The starting design was an antibody Fv modelled against a glutaredoxin-like domain from Pseudomonadota, lying across a strand, a helix and neighbouring loops.

Target: MMKVDPAIDLVVYGREACHLCEQMVQALKQHQSRLSFDFQVIDIDTDSQLVSRYNDKVPVLMSLSGQKEICRYYLDTSALDDYLASFR

Starting design: VH: EVQLVESGGGLVRPGRSLRLSCTVSGFRIRRSSLSWVRQAPGKGLEWISFIRVIVGGETKEYAASVKGRFTISRDDSKNIAYLQMNSLKTEDTAVYYCTRIRLTWISPDSGGEIFVWGQGTTVTVSS VL: DIQMTQSPSSLSASVGDRVTITCRTSQDISKYLAWYQQKPGKAPKLLIFDASLLQTGVPSRFSGSGSGTVFTLTISSLQPEDFAAYYCQQYKSSLLTFGQGTRLEIK

A model of the two together, with the target as the first chain:
């Protein structure tokens, strides 16, 4: 039986007017041309619990389905690739 | 390789219905945002609909030209997206492209850029 | 809806020329603008996103600039394969809109 790929539920916790957040998002957009994945950006300022957890420690790339931080501040493409490979 | 392949185009009379399919390979649509763009013969590009998949749900948007007549949907288990087109008019004649969009921010008011296009399927609405 | 107006609507140029295409928007869209190239009989392809960022695989002779309401696509030295239609698209709004297109033809 062929193994069905799990939903890859990648999320960037970030803020508007955040230079590092913008850089991570742009790097992810470029990396999508090489690997098949999707991501979303959650503005932590819309949720007080997210502000409490992440405050000034953004951006953070998370896998929600795996409940795992992949990297923060700068995109770590090796860490992302290793995580994605675990579903292959 | 990521691919989007449209099917279901054809010749139909005004007032009739047609369902387009977009078969997706190389990624899973259940966590992806997809859109339909059309191009009438000799004309420019017109976005007509998207389905946005976000944490906690999905939302759909339609251009005014098709709202109320067209419905975007998906079947995650088959990895297929659909465009149901009802009450077709001659001005709906176009090539219809299935596309993949990058929806960066989770907001009902934001859109995204298209970064993958299918090859298109032709719909001709003529009496 | 956010209206998108491209200029010129058509343009004739020679291989080696530098060309600039302008997209004007009816409201401030920040940097949320993309440029697409479409060759006859083919699907469009993404060239530039977020106003100025080059999509992977696109030749470096393509560049984009602008923010707010005025944006430009520049091709620094035309090649034979660049004769095509070009479209801008805004994505600030969930109601996506395209410019009317610019046809770039060989002189």
């Amino acid at each position: 039986m062929m193994k069905v790929d799990p939903a890859i539920d990648l999320v960037v916790y970030g803020r508007e007017a955040c230079h590092l957040c913008e850089q991570m998002v742009q790097a992810l957009k470029q990396h999508q041309s090489r690997l098949s994945f999707d991501f979303q950006v959650i503005d932590i300022d819309t949720d007080s619990q997210l502000v409490s957890r992440y405050n000034d420690k953004v951006p953070v790339l998370m896998s929600l389905s795996g409940q795992k931080e992949i990297c923060r501040y700068y995109l770590d493409t090796s860490a992302l690739d290793d995580y994605l490979a675990s579903f292959r | 390789e990521v691919q989007l392949v449209e099917s279901g185009g054809g010749l139909v009379r005004p007032g009739r219905s047609l369902r387009l399919s977009c078969t997706v390979s190389g990624f899973r649509i259940r966590r992806s945002s997809l859109s339909w763009v059309r191009q009438a013969p000799g004309k420019g590009l017109e976005w007509i609909s998207f389905i946005r998949v976000i944490v906690g749900g999905e939302t759909k948007e339609y251009a005014a030209s098709v709202k109320g007549r067209f419905t975007i949907s998906r079947d995650d288990s088959k990895n297929i997206a659909y465009l149901q087109m009802n009450s077709l008019k001659t001005e709906d004649t176009a090539v219809y492209y299935c596309t993949r969009i990058r929806l960066t921010w989770i907001s009902p008011d934001s859109g995204g850029e298209i970064f993958v296009w299918g090859q298109g399927t032709t719909v001709t609405v003529s009496s | 809806d956010i209206q998108m107006t491209q200029s010129p609507s058509s343009l004739s140029a020679s291989v080696g020329d530098r060309v600039t295409i302008t997209c004007r928007t009816s409201q401030d869209i920040s940097k949320y603008l993309a440029w697409y190239q479409q060759k006859p009989g083919k699907a469009p392809k993404l060239l530039i996103f977020d106003a100025s960022l080059l999509q992977t695989g696109v030749p470096s002779r393509f560049s984009g600039s602008g923010s707010g309401t005025v944006f430009t696509l520049t091709i620094s030295s035309l090649q034979p394969e660049d004769f095509a239609a070009y479209y801008c698209q805004q994505y600030k709004s969930s109601l996506l809109t395209f410019g009317q297109g610019t046809r770039l033809e060989i002189k």

Residues are numbered sequentially along each chain. Heavy CDR-H2 and CDR-H3 made backbone hydrogen bonds to the target strand at Q40 and V41. Heavy CDR-H1 met the target loops around D5 and D38, while the light chain lay along the target helix carrying K29. All structures and binding outcomes were computed, and none was checked by experiment.

Round 1 combined heavy F115N with light F49L, and predicted engagement with the target was severely impaired. Heavy F115 had rested against target Q32, and light F49 against target K29 and Q30. The variant could not be placed reliably. Lost aromatic packing was a plausible cause, but neither mutation was tested alone. The starting design remained the incumbent, the best so far.

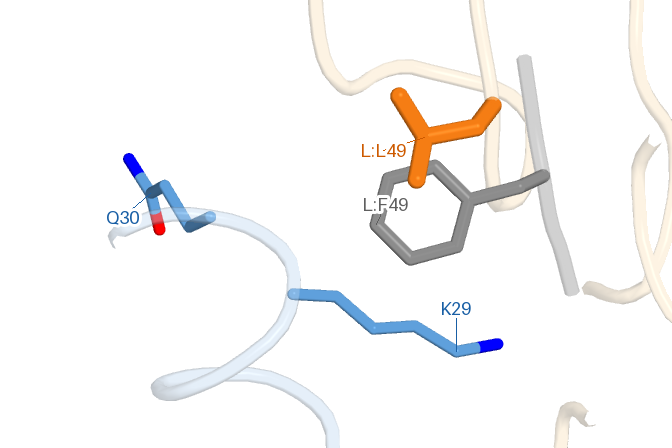
Light F49L is shown with the old side chain in gray, the new one in orange, and target K29 and Q30 in blue. In every panel, a dashed line is a polar contact in that particular model; a bond that most other predictions lack is treated as absent in the text.

In round 2, heavy R100D gave much poorer predicted binding. The arginine had formed a salt bridge with target D38 and a hydrogen bond to the backbone of target F37. No dependable pose emerged, but an aspartate here would probably replace attraction to target D38 with repulsion.

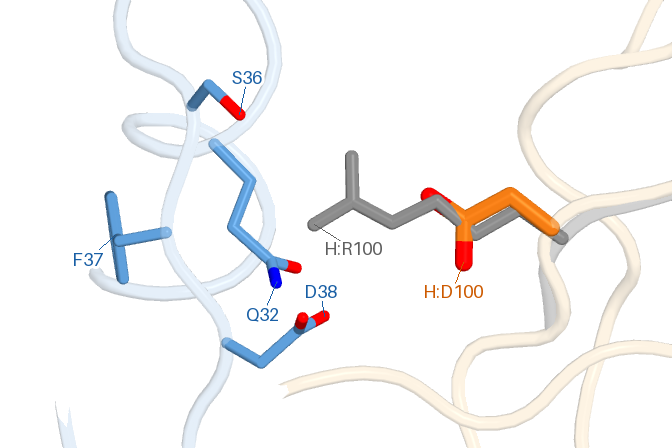
Heavy R100D is overlaid on the earlier pose beside target Q32, S36, F37 and D38.

Heavy R102K, in round 3, made modelled binding far weaker. Despite lying near the like charge of target K29, the arginine had packed against target K29 and Q32 and hydrogen-bonded to the K29 backbone. The variant's placement was uncertain. Because lysine kept the charge, the result suggested a need for arginine's reach or its flat, hydrogen-bonding guanidinium group.

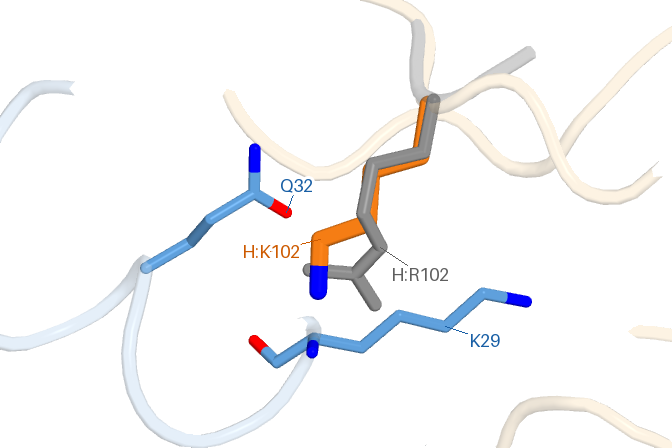
Heavy R102K is overlaid on the earlier pose beside target K29 and Q32.

The predicted outcome for heavy R52K in round 4 was a gain over the incumbent. Neither residue touched the target consistently. Elsewhere, heavy L103 gained a backbone hydrogen bond to target Q40, while heavy I106 lost its bond to target V41. The benefit may have come from loop rearrangement, though the contacts did not establish this. The variant became the incumbent.

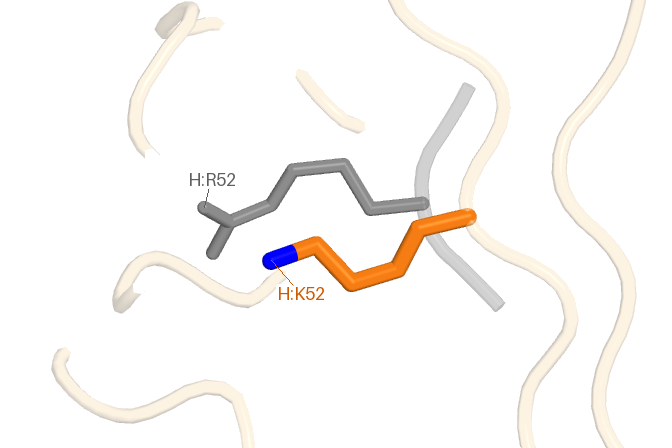
Heavy R52K is shown with no target residue near enough to draw.

According to the structural model, heavy I54V in round 5 left binding essentially unaffected. Both side chains lay against target Q40, so the extra carbon of isoleucine appeared dispensable. Heavy R100 lost its hydrogen bonds to target S36 and the F37 backbone without evident net cost. The mutation was not kept.

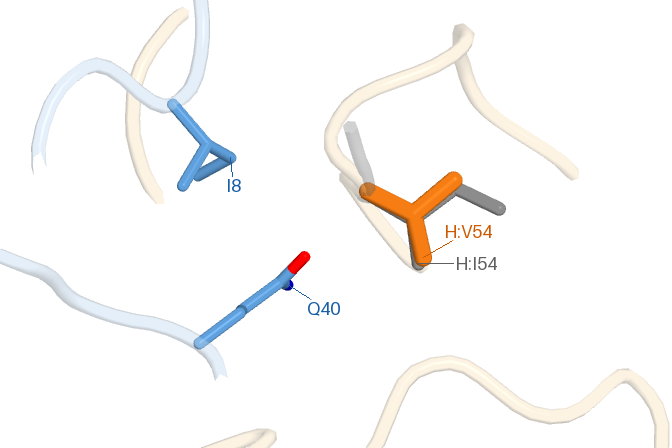
Heavy I54V is shown with target I8 and Q40.

Round 6 paired heavy I106V with heavy F115Y, giving a binder predicted to be tighter than the incumbent. Valine kept the packing against target Q40 and I42 and restored the backbone pairing with target V41. Phenylalanine had only grazed target Q32, whereas tyrosine also brushed target F37 and D38. Heavy R100 again lost its bonds to target S36 and F37, and heavy R102 its packing against target Q32. Better strand pairing may have outweighed these losses, but the mutations' contributions could not be separated. Both were carried forward.

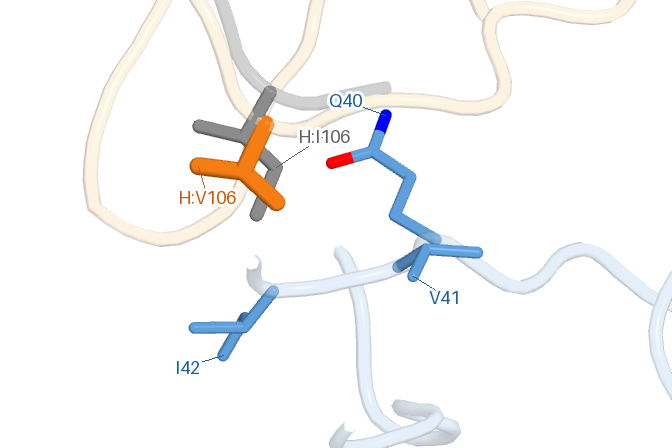
Heavy I106V is shown with target Q40, V41 and I42.

When the binder took on heavy L103F in round 7, its predicted engagement was preserved. Both residues bonded to target Q40 through the backbone, which may explain why the larger ring was tolerated. A hydrogen bond to the target D5 backbone passed from heavy R30 to heavy R31, and light T56 gained one to target Q30. The incumbent stood.

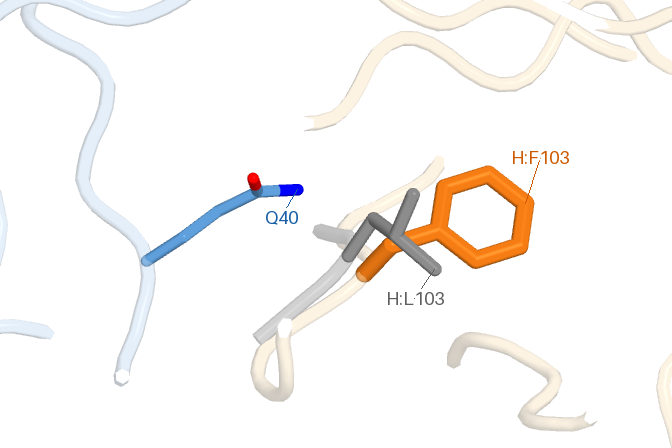
Heavy L103F is shown with target Q40.

For heavy V53M in round 8, the result was poorer computed binding. Methionine retained valine's contact with target I8 and its backbone bond to target Q40. However, neighbouring heavy I54 lost its packing against Q40, even as heavy R100 and R102 regained contacts. The longer, unbranched side chain may have disturbed the seating of CDR-H2, and the mutation was dropped.

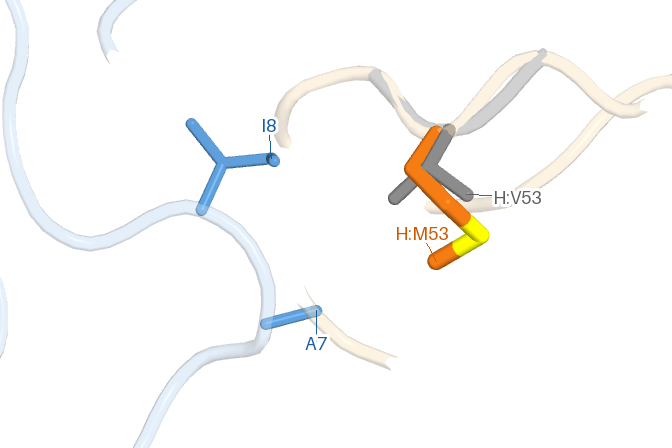
Heavy V53M is shown with target A7 and I8.

Heavy S32K, in round 9, made no appreciable difference to predicted binding. A hydrogen bond to target D38 became a salt bridge with added packing, but heavy R30 lost its bond to the target D5 backbone. These changes may have cancelled out, and serine was retained.

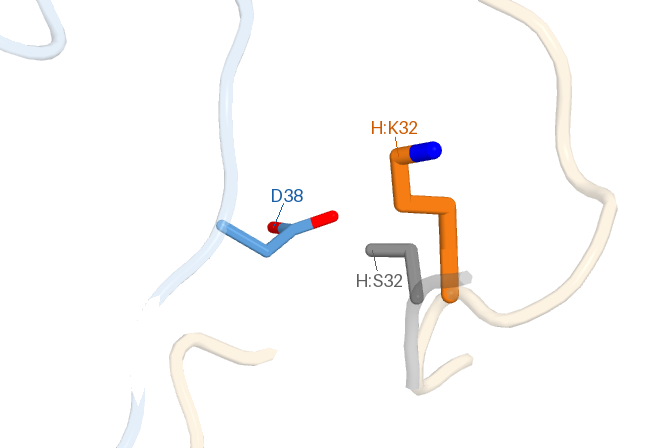
Heavy S32K is shown with target D38.

In round 10, the modelled outcome for heavy L103I was a gain over the incumbent. The backbone bond to target Q40 persisted, and heavy W105 gained packing against target R15. Isoleucine branches at the beta carbon and favors extended backbones, so it may have shaped CDR-H3 to fit the target strand. This variant became the incumbent.

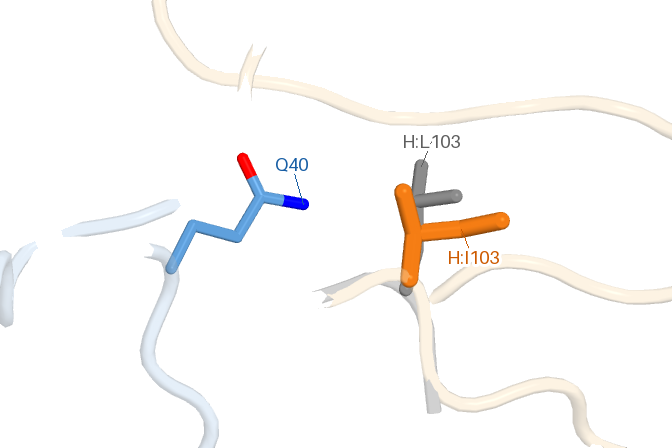
Heavy L103I is shown with target Q40.

The model indicated that heavy G26F in round 11 left binding about the same. Glycine's backbone bond to target S36 gave way to a glancing contact with that residue, suggesting that the bond contributed little. The mutation was not adopted.

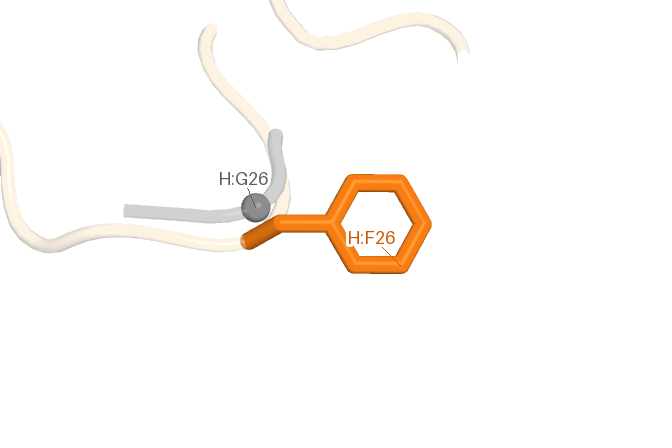
Heavy G26F is shown with no target residue within drawing range.

Heavy I103S, in round 12, was predicted to make a much looser binder. Isoleucine's backbone bond to target Q40 disappeared, and serine only skimmed target F39 and Q40. Heavy I54 and V55 also lost interactions with target Q40, and heavy T104 lost its hydrogen bond to target K29. New contacts elsewhere did not compensate. Since leucine, phenylalanine and isoleucine all supported the Q40 bond, hydrophobic bulk here probably held the loop in position. Isoleucine stayed.

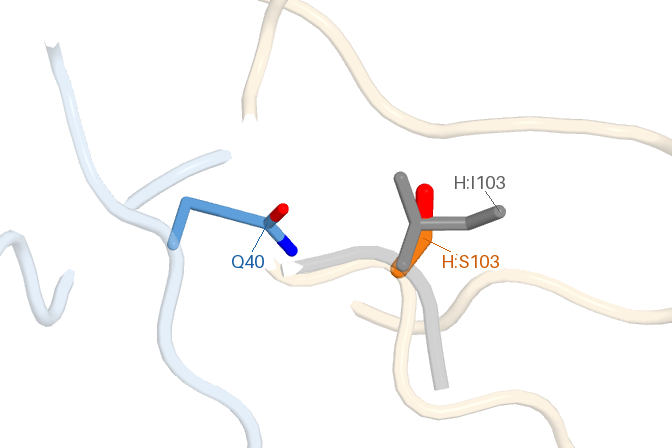
Heavy I103S is shown with target Q40.

With heavy R31H and heavy V55N in round 13, expected engagement was greatly impaired. The arginine had formed a salt bridge with target D5, bonded to the P6 backbone and packed against A7; histidine only brushed target D5, I8 and D38. The valine had nestled against target I8 and L64 and made a backbone bond to Q40; asparagine kept just a faint contact with Q40. Heavy R30 also lost its hold on target D5, although some contacts formed elsewhere. A polar amide plausibly suited the hydrophobic patch poorly, but either mutation could have contributed. Neither was kept.

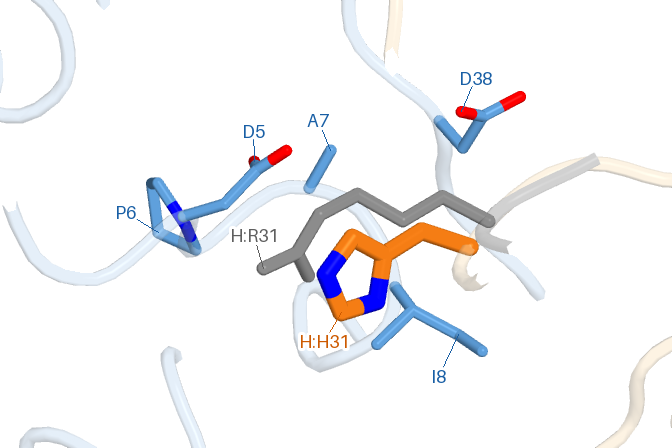
Heavy R31H is shown with target D5, P6, A7, I8 and D38.

Round 14 tested heavy T104D and gave far poorer predicted binding. Threonine had linked the target's helix and strand, hydrogen-bonding to K29, pairing with the V41 backbone and packing against both. The variant had no trustworthy pose. Although aspartate could in principle pair with target K29, burying a charge and losing threonine's branched shape probably cost more. The incumbent was unchanged.

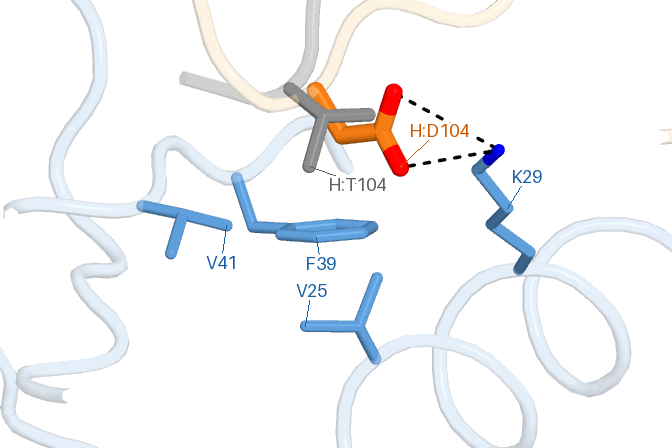
Heavy T104D is shown with target V25, K29, F39 and V41.

Heavy R31G, in round 15, made computed binding neither stronger nor weaker. Arginine's interactions with target D5, P6 and A7 were replaced by slight contacts with target A7, I8 and D38, and heavy V55 lost its packing against target L64. Possibly compensating, heavy R28 formed a salt bridge with target D5, and heavy R30 settled against target A7. This tolerance pointed toward heavy V55N as the problem in round 13, without excluding histidine. The mutation was not carried forward.

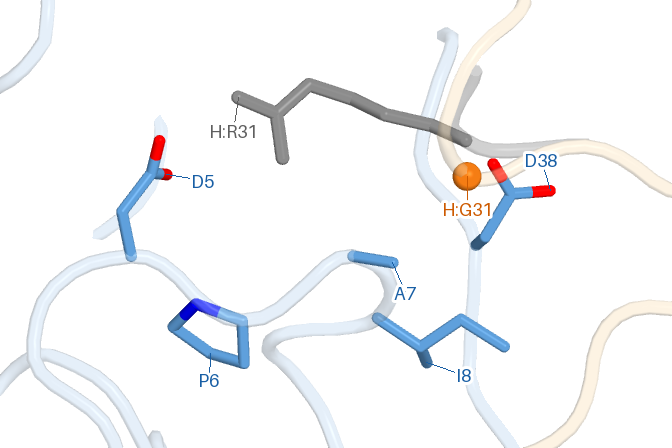
Heavy R31G is shown with target D5, P6, A7, I8 and D38.

The best design overall came from round 10 and carried heavy R52K, L103I, I106V and F115Y. Its predicted binding was far better than that of the starting design, and its interface was modelled with confidence.

Final design: VH: EVQLVESGGGLVRPGRSLRLSCTVSGFRIRRSSLSWVRQAPGKGLEWISFIKVIVGGETKEYAASVKGRFTISRDDSKNIAYLQMNSLKTEDTAVYYCTRIRITWVSPDSGGEIYVWGQGTTVTVSS VL: DIQMTQSPSSLSASVGDRVTITCRTSQDISKYLAWYQQKPGKAPKLLIFDASLLQTGVPSRFSGSGSGTVFTLTISSLQPEDFAAYYCQQYKSSLLTFGQGTRLEIK

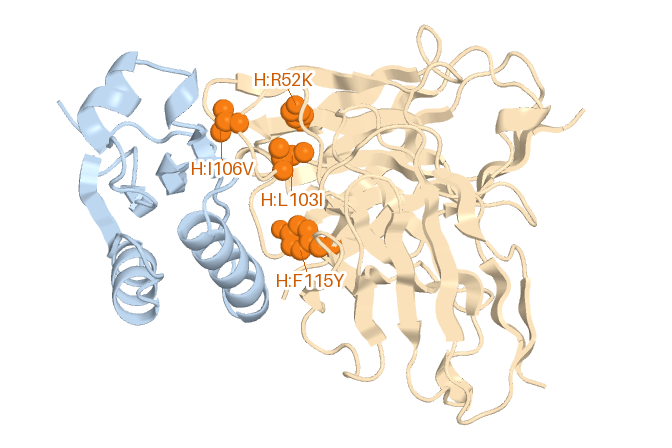
The final complex is shown with the target in pale blue, the binder in pale orange, and side chains that differ from the start as orange spheres.

The predictions favored a binder that held target Q40 and V41 through backbone hydrogen bonds, supported by beta-branched side chains: isoleucine at heavy 103, threonine at heavy 104 and valine at heavy 106, the last tested only alongside heavy Y115. Heavy W105 added aromatic packing, valines at heavy 53 and 55 covered the hydrophobic patch of target I8 and L64, and lysine was preferred to arginine at heavy 52. Among charged contacts, the model favored arginine at heavy 100 facing target D38 and at heavy 102 against the helix, while heavy E113 and light D50, both unvaried, paired with target K29. Heavy 26, 31, 32 and 54 each tolerated a single mutation without benefit. The predictions argued against aspartate at heavy 100 or 104, lysine at heavy 102, serine at heavy 103 and methionine at heavy 53, as well as the combinations of heavy R31H with V55N and heavy F115N with light F49L.